Walking the interface between a nanobody and a tetratricopeptide repeat protein

The surface covered by this binder is built mostly from helices, with a few loop residues along its edge. It mixes exposed aromatic and greasy side chains with a scattering of acidic ones, so a binder can use both shape and charge here. The target is a tetratricopeptide repeat protein, a family whose stacked helical pairs often serve as docking surfaces for other proteins. The binder is a nanobody, a single antibody domain that reaches its target mainly through three loops, CDR1, CDR2 and CDR3. The structures and the verdicts on binding given here were all computed; nothing was measured.

Target sequence: MRISVILSYILFTTVSPVMAQNAYVSLGRQALFDGEFRKAVAHLERACVIDTTNADTYWMLGYSYYHNRAYKKCVTAYTKAISLKPVDGSAYLWRARAKSHMAKDPQISQSDKEKSLLGSIIDYTKALDIDGNDMLIYQNRAIAYREYGEFKLLSSKQADKARGVNSLKASITDLERVLNSDASRGDIENLIAISKEKLASATGRR

Starting nanobody sequence: QVQLQESGGGLVQPGGSLRLSCAASGTKLKYNPTGWYRQAPGKERELVASIFPNGPTLYAESVEGRFTISRDNVKNTLYLQMNSLKPEDTAMYYCRDGDTGSWGQGTQVTVSS

Predicted complex (target, then binder):
């Protein structure tokens, strides 16, 4: 902070991008913690226009987009955050969750749906690589594996059906990790049964 | 189902210290923005300290230099170390999970001689 800028003339000409960005970050952070995600997006977008190099600001913007159900913008914001700080497991986790939501859009093209489903699995896998064993992430990835498997099984091509079968097996493997960590999880047993039923149908077995 | 349980409050003399804890279940604190809030009687709840998943911490001006927020990712627990306590710090203290917006019941901090 320049001391001479305290003079009224210099204050008028020297409001720095850092001071303006700090104000928008502060307002956006407060709105985020208050659960006012529309306000958080408005402030954090302005902060990111002023300074495109702050990974933490993009992280908060992505989080605020997610809770506003703006999943495509969420993916874009977290992609920028990751490019600025590549070893942030939480950014990969939230981007994976957003990609899973994008895949459920009834207007999504089949090509974009495949990209979103695969991208979600890849991002969950990266989050696990960074942060280690996390049963919540294994559970989420298992659901993504099942959805990708179901998507591929709709194809008449044998190569796609094989990918679908392998994805269902991966779903079951992840869910078994979760169940092995807590055998009382009846909800996980139910998810395993769903993936096993789809696998049996796809392979013609009982 | 997020459950948050604060502890560590109490009665302390001015200049004293307390360490608050917030044990979380049903959520992973390391993936969400989390923070400590306080509410004095007749006042609105205010954010006093926050921590983000990748480490940055931010504090209200009134507590900066005296309070330290931290997170233990293994225990899934949020902490607030409060030093040089003043009567103005008297309040009910809460942690909040940013994912669900859930609140605990709070822990009372009373600073009086």
């Amino acid at each position: 902070m320049r001391i001479s800028v305290i003079l009224s003339y210099i204050l008028f000409t020297t409001v720095s991008p850092v001071m303006a960005q700090n104000a928008y970050v502060s307002l956006g952070r407060q709105a985020l913690f208050d659960g006012e995600f529309r306000k958080a997006v408005a402030h954090l977008e302005r902060a990111c226009v002023i300074d495109t190099t702050n990974a933490d600001t993009y992280w908060m913007l992505g989080y605020s987009y997610y809770h506003n159900r703006a999943y495509k913008k969420c993916v874009t914001a977290y992609t920028k955050a990751i490019s600025l700080k590549p070893v942030d497991g939480s950014a990969y986790l939230w981007r994976a969750r957003a990609k899973s939501h994008m895949a459920k859009d009834p207007q999504i093209s089949q090509s974009d749906k495949e990209k979103s489903l695969l991208g979600s699995i890849i991002d969950y896998t990266k989050a696990l690589d960074i942060d280690g064993n996390d049963m919540l992430i294994y559970q989420n990835r298992a659901i993504a594996y099942r959805e990708y498997g179901e998507f591929k099984l709709l194809s008449s091509k044998q190569a796609d059906k094989a990918r679908g079968v392998n994805s269902l097996k991966a779903s079951i493997t992840d869910l078994e990790r979760v169940l092995n960590s807590d055998a009382s999880r009846g909800d996980i047993e139910n998810l395993i049964a769903i993936s096993k039923e789809k696998l049996a149908s796809a392979t013609g077995r009982r | 189902q997020v459950q948050l349980q604060e502890s560590g409050g109490g009665l302390v003399q001015p200049g004293g210290s307390l360490r608050l804890s917030c044990a979380a279940s049903g959520t992973k604190l390391k993936y969400n923005p989390t923070g400590w809030y306080r509410q004095a009687p007749g006042k609105e709840r205010e954010l006093v300290a926050s921590i983000f998943p990748n480490g940055p911490t931010l504090y209200a001006e009134s507590v900066e230099g005296r309070f330290t927020i931290s997170r233990d990712n293994v225990k899934n627990t949020l902490y607030l170390q409060m030093n040089s306590l003043k009567p103005e710090d008297t309040a009910m203290y809460y942690c909040r999970d940013g994912d669900t917006g859930s609140w605990g019941q709070g822990t009372q901090v009373t600073v009086s001689s």

Residues are numbered sequentially along each chain, not by an antibody scheme. In the starting model, the binder's CDR1 supplied K30, which formed a salt bridge with the target's D134, and Y31, which reached S90, L93, W94, D131, D134 and I137. P33, also in CDR1, sat among the target's L32, F33, W59 and Y63. From CDR2, F52 lay against R29, F33 and M60, P53 touched W59 and S90, N54 hydrogen-bonded to D56, and L58 rested on R29. In CDR3, the backbones of G98 and D99 both hydrogen-bonded to Y63. The framework residue Y37 hydrogen-bonded to the backbone of F33. This design was the first current lead, and each mutation below was made on whichever design was the current lead at the time.

Trial 1 tested D99->N in CDR3. In this binder, D99->N was predicted to leave binding about unchanged, so the current lead stayed as it was. The backbone hydrogen bond from position 99 to the target's Y63 survived, and N99 added a contact with the target's W94. Swapping a charged side chain for a neutral one of similar size probably mattered little because the backbone made the main contact.

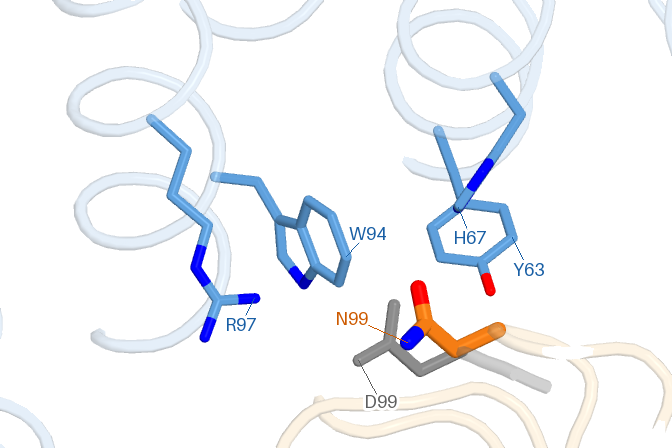
Close-up of D99->N, with the old side chain in gray, the new one in orange, and the target's Y63, H67, W94 and R97 in blue. These views use one predicted model apiece and draw its polar contacts as dashes; the discussion ignores those that don't recur across predictions.

Trial 2 turned to CDR2 with P53->I. For binding to the target, P53->I was predicted to be severely detrimental, and it was not kept. P53 had touched both W59 and S90 on the target; I53 kept W59 but lost S90. That lost contact may be part of the reason, though it looks small beside so large a predicted fall.

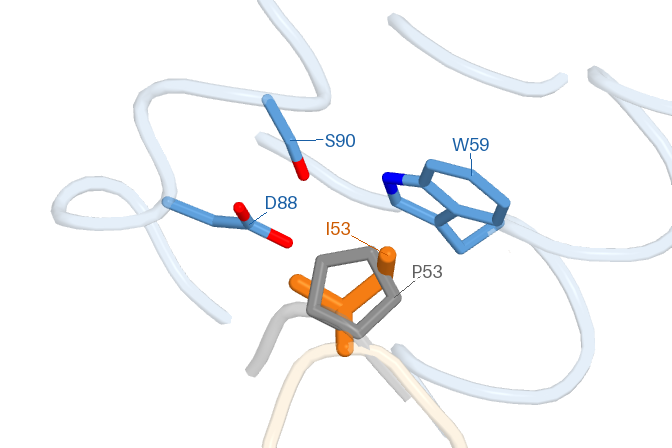
Close-up of P53->I, with the target's W59, D88 and S90 drawn.

Trial 3 examined N32->S in CDR1. Predicted binding to the target was more or less unaffected by it, and the current lead did not change. N32 had only grazed the target's Y63 and W94, and S32 still grazed Y63. One small polar residue had replaced another where there was little contact to lose, which probably explains the level result.

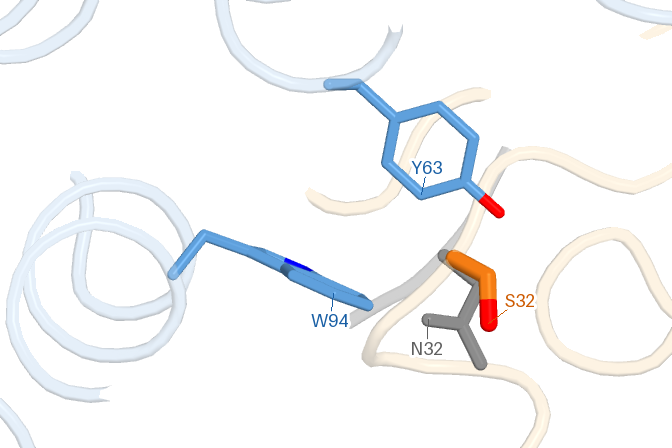
Close-up of N32->S, with the target's Y63 and W94 drawn.

Trial 4 placed a greasy side chain near the start of CDR1 with K28->I. There was reason to expect, from the computed ranking, that K28->I made binding to the target neither noticeably stronger nor weaker, so it was set aside. K28 had lain only at the fringe of the target's D134, while I28 rested on L136. A hydrophobic contact had taken the place of a loose approach between opposite charges, and the two may roughly balance.

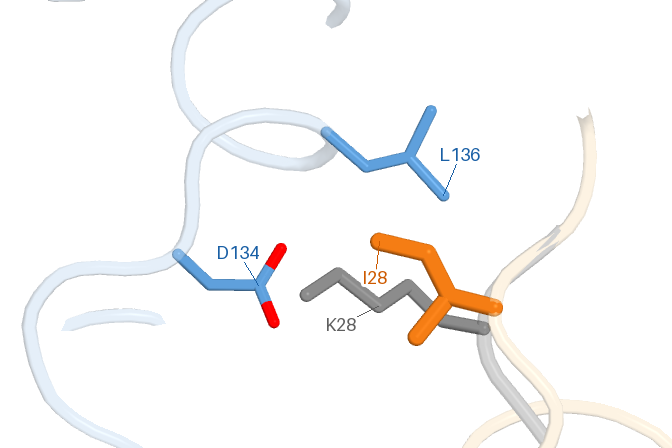
Close-up of K28->I, with the target's D134 and L136 drawn.

Trial 5 changed the CDR1 proline with P33->V. With P33->V, the predicted association of this binder with the target seemed to deteriorate greatly, and the mutation was dropped. Yet V33 touched the same four target residues as P33 had: L32, F33, W59 and Y63. The contacts therefore do not explain the fall. Proline's ring restricts the backbone in a way valine cannot, and losing that restraint may have contributed.

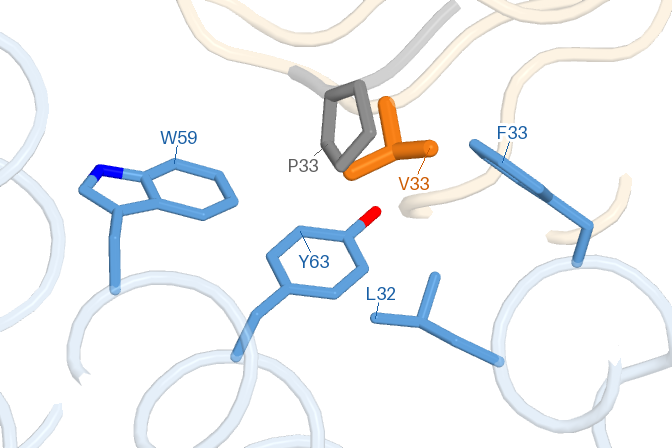
Close-up of P33->V, with the target's L32, F33, W59 and Y63 drawn.

Trial 6 returned to CDR2 with P53->V. Predicted binding of this binder to the target, given P53->V, dropped, and the current lead stood. As with isoleucine, the new side chain kept the target's W59 and lost S90. The neighboring F52 also gave up its contact with F33 and moved against D56. Losing S90 is again a plausible part of the cause, since valine, like isoleucine, did not reproduce proline's pair of contacts.

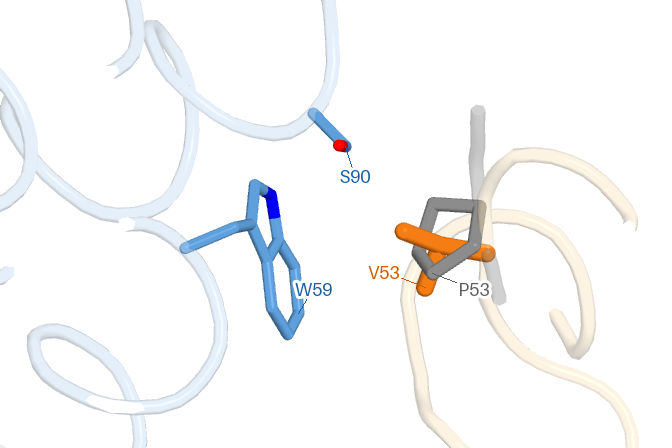
Close-up of P53->V, with the target's W59 and S90 drawn.

Trial 7 tested G98->A in CDR3. In this binder, G98->A was predicted to boost binding, and it was carried forward as the new current lead. G98 had offered only a backbone hydrogen bond to the target's Y63. A98 gave that up and set its small side chain against F33. Elsewhere, Y37 gained a hydrogen bond to D34, L47 a contact with Q30, and S50 a hydrogen bond to R29. A small nonpolar group beside an aromatic ring is a reasonable explanation, but these other changes may have helped too.

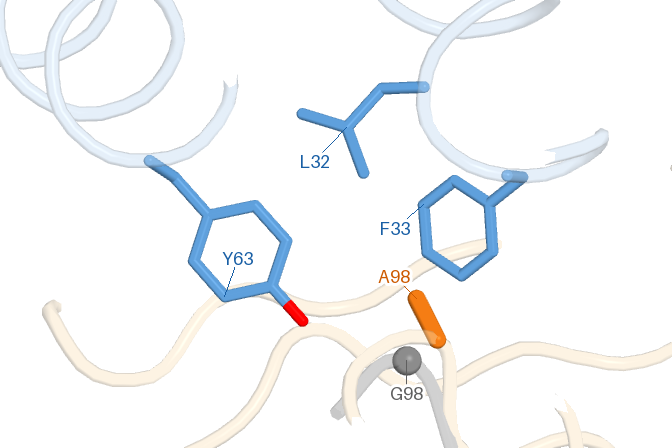
Close-up of G98->A, with the target's L32, F33 and Y63 drawn.

Trial 8 tried N54->T in CDR2, on the lead that now held A98. For binding to the target, N54->T was predicted to be close to neutral, and it was not adopted. N54 had hydrogen-bonded to the target's D56, touched W59 and made a backbone hydrogen bond to K85. T54 kept the first two and exchanged the third for a contact with D88. Both side chains are small and polar, which fits the similar result.

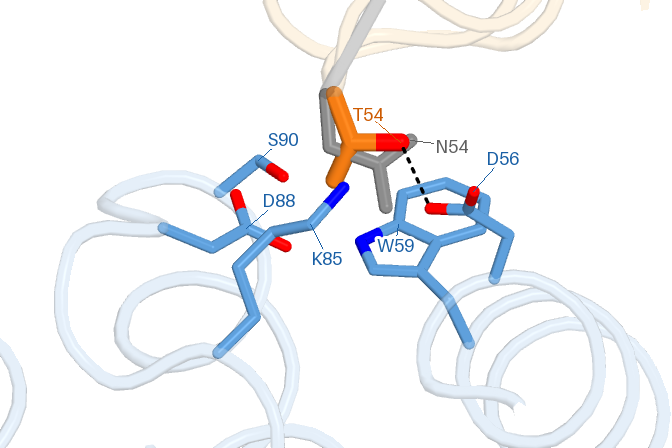
Close-up of N54->T, with the target's D56, W59, K85, D88 and S90 drawn.

Trial 9 examined G35->F, at the inner end of CDR1. Predicted binding to the target was greatly diminished by it, and the lead was retained. G35 had come only marginally near the target's F33, whereas F35 made no lasting contact at all. The whole binder settled differently: P33 lost L32 and F33, and Y37 lost its hydrogen bond to the backbone of F33. A bulky ring in place of glycine probably could not be accommodated without disturbing its neighbors.

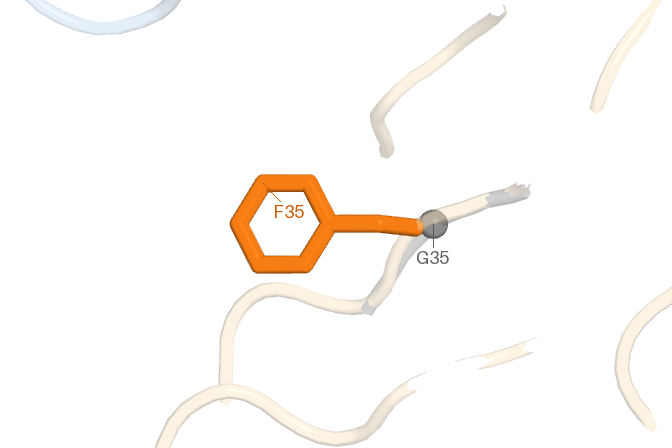
Close-up of G35->F, with the old binder laid onto the new pose and no target residue near enough to be drawn.

Trial 10 came back to the CDR1 proline with P33->M. There was reason to expect, from the prediction, that P33->M made binding to the target much weaker, so P33 remained. Proline had rested among L32, F33, W59 and Y63, but the model could not place M33 with any assurance, so its contacts cannot be compared. Methionine is longer and more flexible than proline, which may have cost the loop a well-defined fit.

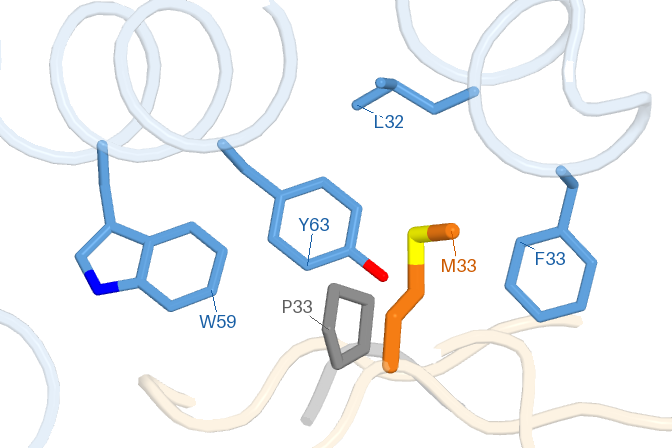
Close-up of P33->M, with the target's L32, F33, W59 and Y63 drawn.

Trial 11 exchanged one positive charge for another in CDR1 with K30->R. With K30->R, the predicted association of this binder with the target seemed to hold at about the same level, and the current lead was unchanged. R30 kept the salt bridge to the target's D134, while the binder's N54 gained a hydrogen bond and a contact with D88. Preserving the positive charge is the likely reason the result stayed level.

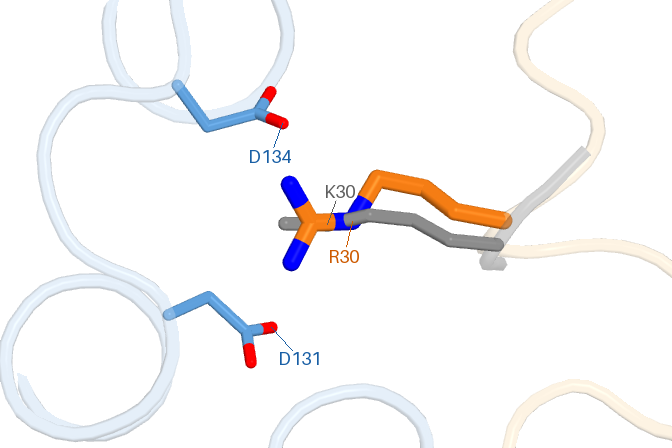
Close-up of K30->R, with the target's D131 and D134 drawn.

Trial 12 reversed a charge in CDR1 with K28->E. Predicted binding of this binder to the target, given K28->E, stayed about level, and the mutation was not kept. In this lead, K28 formed a salt bridge with D134 and rested on L136. E28 lost the salt bridge and only skimmed L136. The contacts would suggest a penalty, so they do not explain the result. Together with K28->I, it suggests that position 28 contributes little to the predicted ranking.

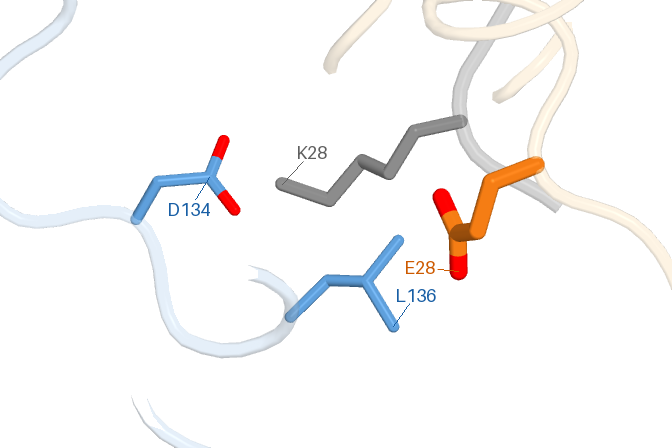
Close-up of K28->E, with the target's D134 and L136 drawn.

Trial 13 trimmed a side chain in CDR2 with L58->A. In this binder, L58->A was predicted to improve binding, and it joined G98->A in the new current lead. A58 still touched the target's R29, as L58 had. F52 gained a contact with L32, while S50 lost its hydrogen bond to R29. A smaller nonpolar group beside a charged arginine may simply fit better, though the contacts support this only weakly.

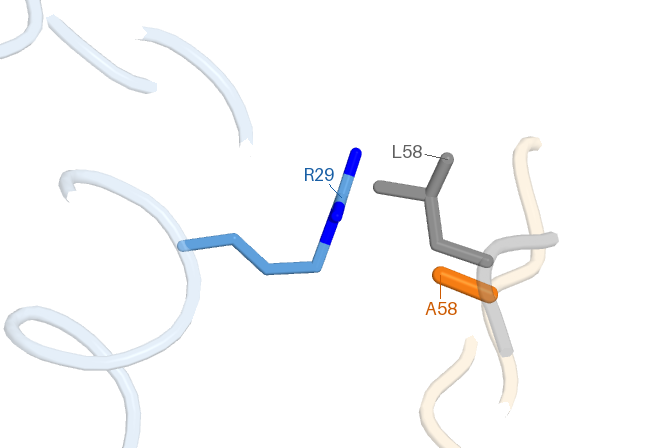
Close-up of L58->A, with the target's R29 drawn.

Trial 14 introduced a negative charge in CDR2 with P56->D. For binding to the target, P56->D was predicted to be detrimental, and it was rejected. P56 had rested on the target's D56. The new D56 of the binder kept that contact and gained a salt bridge with the target's R29, but it also brought two negative charges close together. Repulsion between the two acids probably outweighed the attraction to arginine.

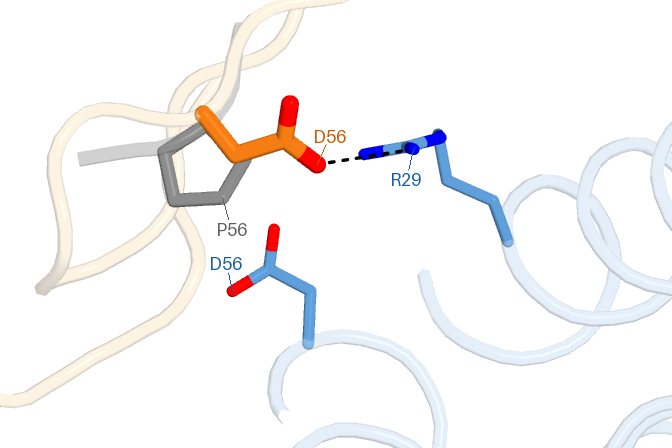
Close-up of P56->D, with the target's R29 and D56 drawn.

Trial 15 examined D99->E in CDR3. Predicted binding to the target was enhanced by it, and the mutation was carried forward with G98->A and L58->A. In the previous lead, D99 had a backbone hydrogen bond to Y63, a side-chain hydrogen bond to H67 and a contact with W94. E99 reached both Y63 and H67 with its side chain and stayed against W94, although Y37 lost its hydrogen bond to D34. The extra length of glutamate, with its charge kept, may be what let the side chain engage both partners.

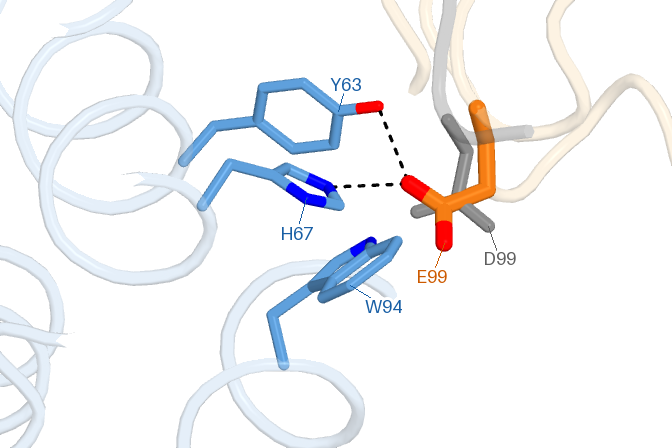
Close-up of D99->E, with the target's Y63, H67 and W94 drawn.

Trial 16 added a hydroxyl group to a CDR2 ring with F52->Y. There was reason to expect, from the computed ranking, that F52->Y made binding to the target weaker, and F52 was kept. F52 had touched R29, L32, F33, W59 and M60; Y52 kept all but L32. N54 also lost W59 and its backbone hydrogen bond to K85 while gaining D88, and K28 lost L136. A polar group added to a large ring in largely greasy surroundings may have been poorly accommodated.

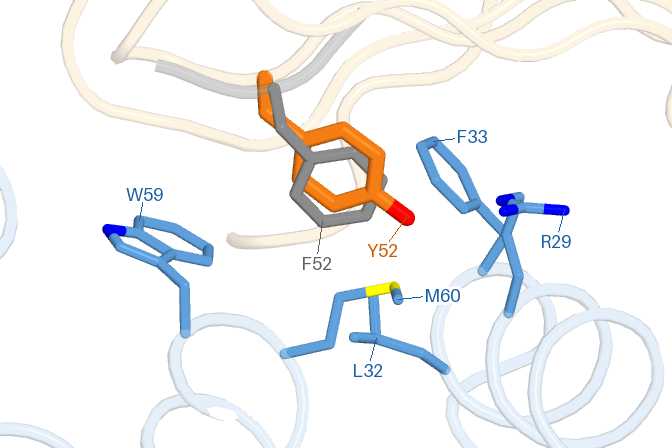
Close-up of F52->Y, with the target's R29, L32, F33, W59 and M60 drawn.

Trial 17 put a large aromatic at the CDR2 proline with P53->Y. With P53->Y, the predicted association of this binder with the target seemed to deteriorate severely, and the lead was unchanged. Y53 kept S90, added G89 and hydrogen-bonded to D131, but lost W59. K28 lost both D134 and L136, and N54 lost its hydrogen bond to D56. The larger side chain probably disturbed its surroundings more than its new contacts repaid.

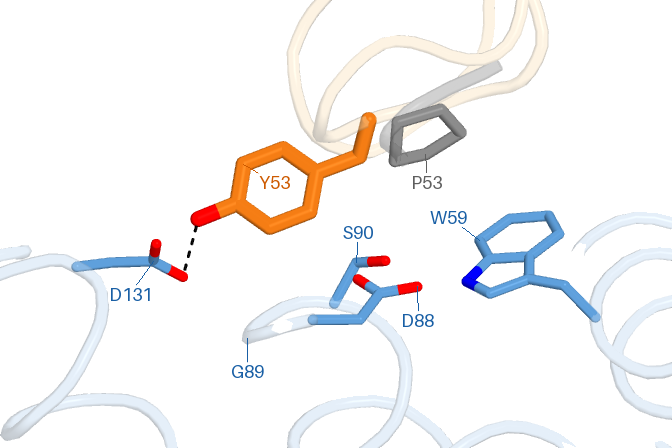
Close-up of P53->Y, with the target's W59, D88, G89, S90 and D131 drawn.

Trial 18 cut the CDR2 ring away entirely with F52->S. Predicted binding of this binder to the target, given F52->S, stayed about level, so the current lead stood. S52 gave up all five of the ring's contacts for one hydrogen bond to D56. K30 also gained a salt bridge with D131, N54 a contact with K85, and E99 a backbone hydrogen bond to Y63. These gains may offset the lost contacts, but that is uncertain.

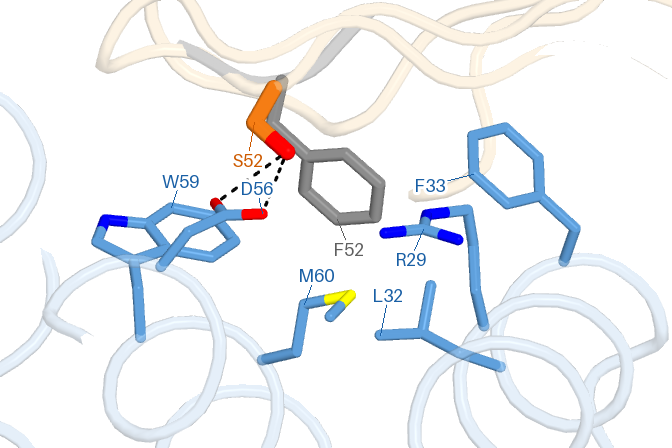
Close-up of F52->S, with the target's R29, L32, F33, D56, W59 and M60 drawn.

The best design overall was therefore the start carrying G98->A/L58->A/D99->E, with a large predicted improvement over the starting nanobody.

Final nanobody sequence: QVQLQESGGGLVQPGGSLRLSCAASGTKLKYNPTGWYRQAPGKERELVASIFPNGPTAYAESVEGRFTISRDNVKNTLYLQMNSLKPEDTAMYYCRDAETGSWGQGTQVTVSS

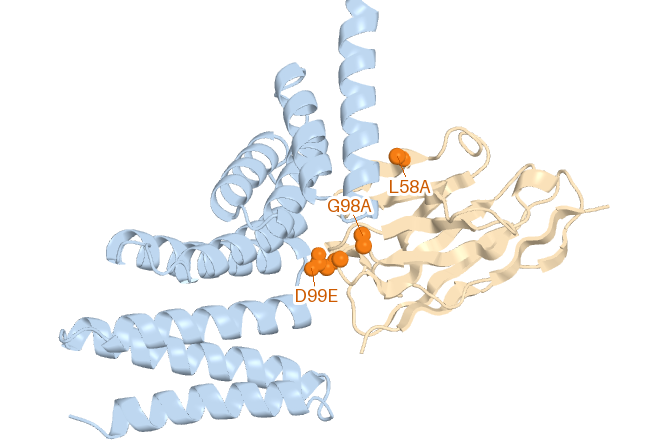
The whole final complex, with the target in pale blue, the binder in pale orange, and the side chains that differ from the start as orange spheres.

Taken together, the predictions favor a binder that sets compact, nonpolar residues against the target's aromatic patch and places charges with care. The clearest positions are the two prolines. P33, among L32, F33, W59 and Y63, lost heavily as valine or methionine, and P53, the only residue tried there that touched both W59 and S90, lost as valine, isoleucine or tyrosine. G35 should stay small, since phenylalanine displaced the binder. Alanine was favored at 98, beside F33, and at 58, beside R29, though each rests on a single substitution. At 99, facing Y63, H67 and W94, glutamate was favored over aspartate, while asparagine merely matched aspartate in the starting design. Position 30 suits a positive charge opposite D134, with lysine and arginine about equal. An acid at 56 is best avoided, because it sits too near the target's own D56. Positions 28, 32 and 54 tolerated the changes tried. Position 52 is less settled: serine matched phenylalanine, but tyrosine did worse, so its many contacts do not prove that the ring is essential. Y31 and Y37 touch the target extensively or hydrogen-bond to it, but neither was varied, so their importance remains an inference. The broader lesson is that counting contacts is not enough: P33->V kept every one of its own and still fared far worse.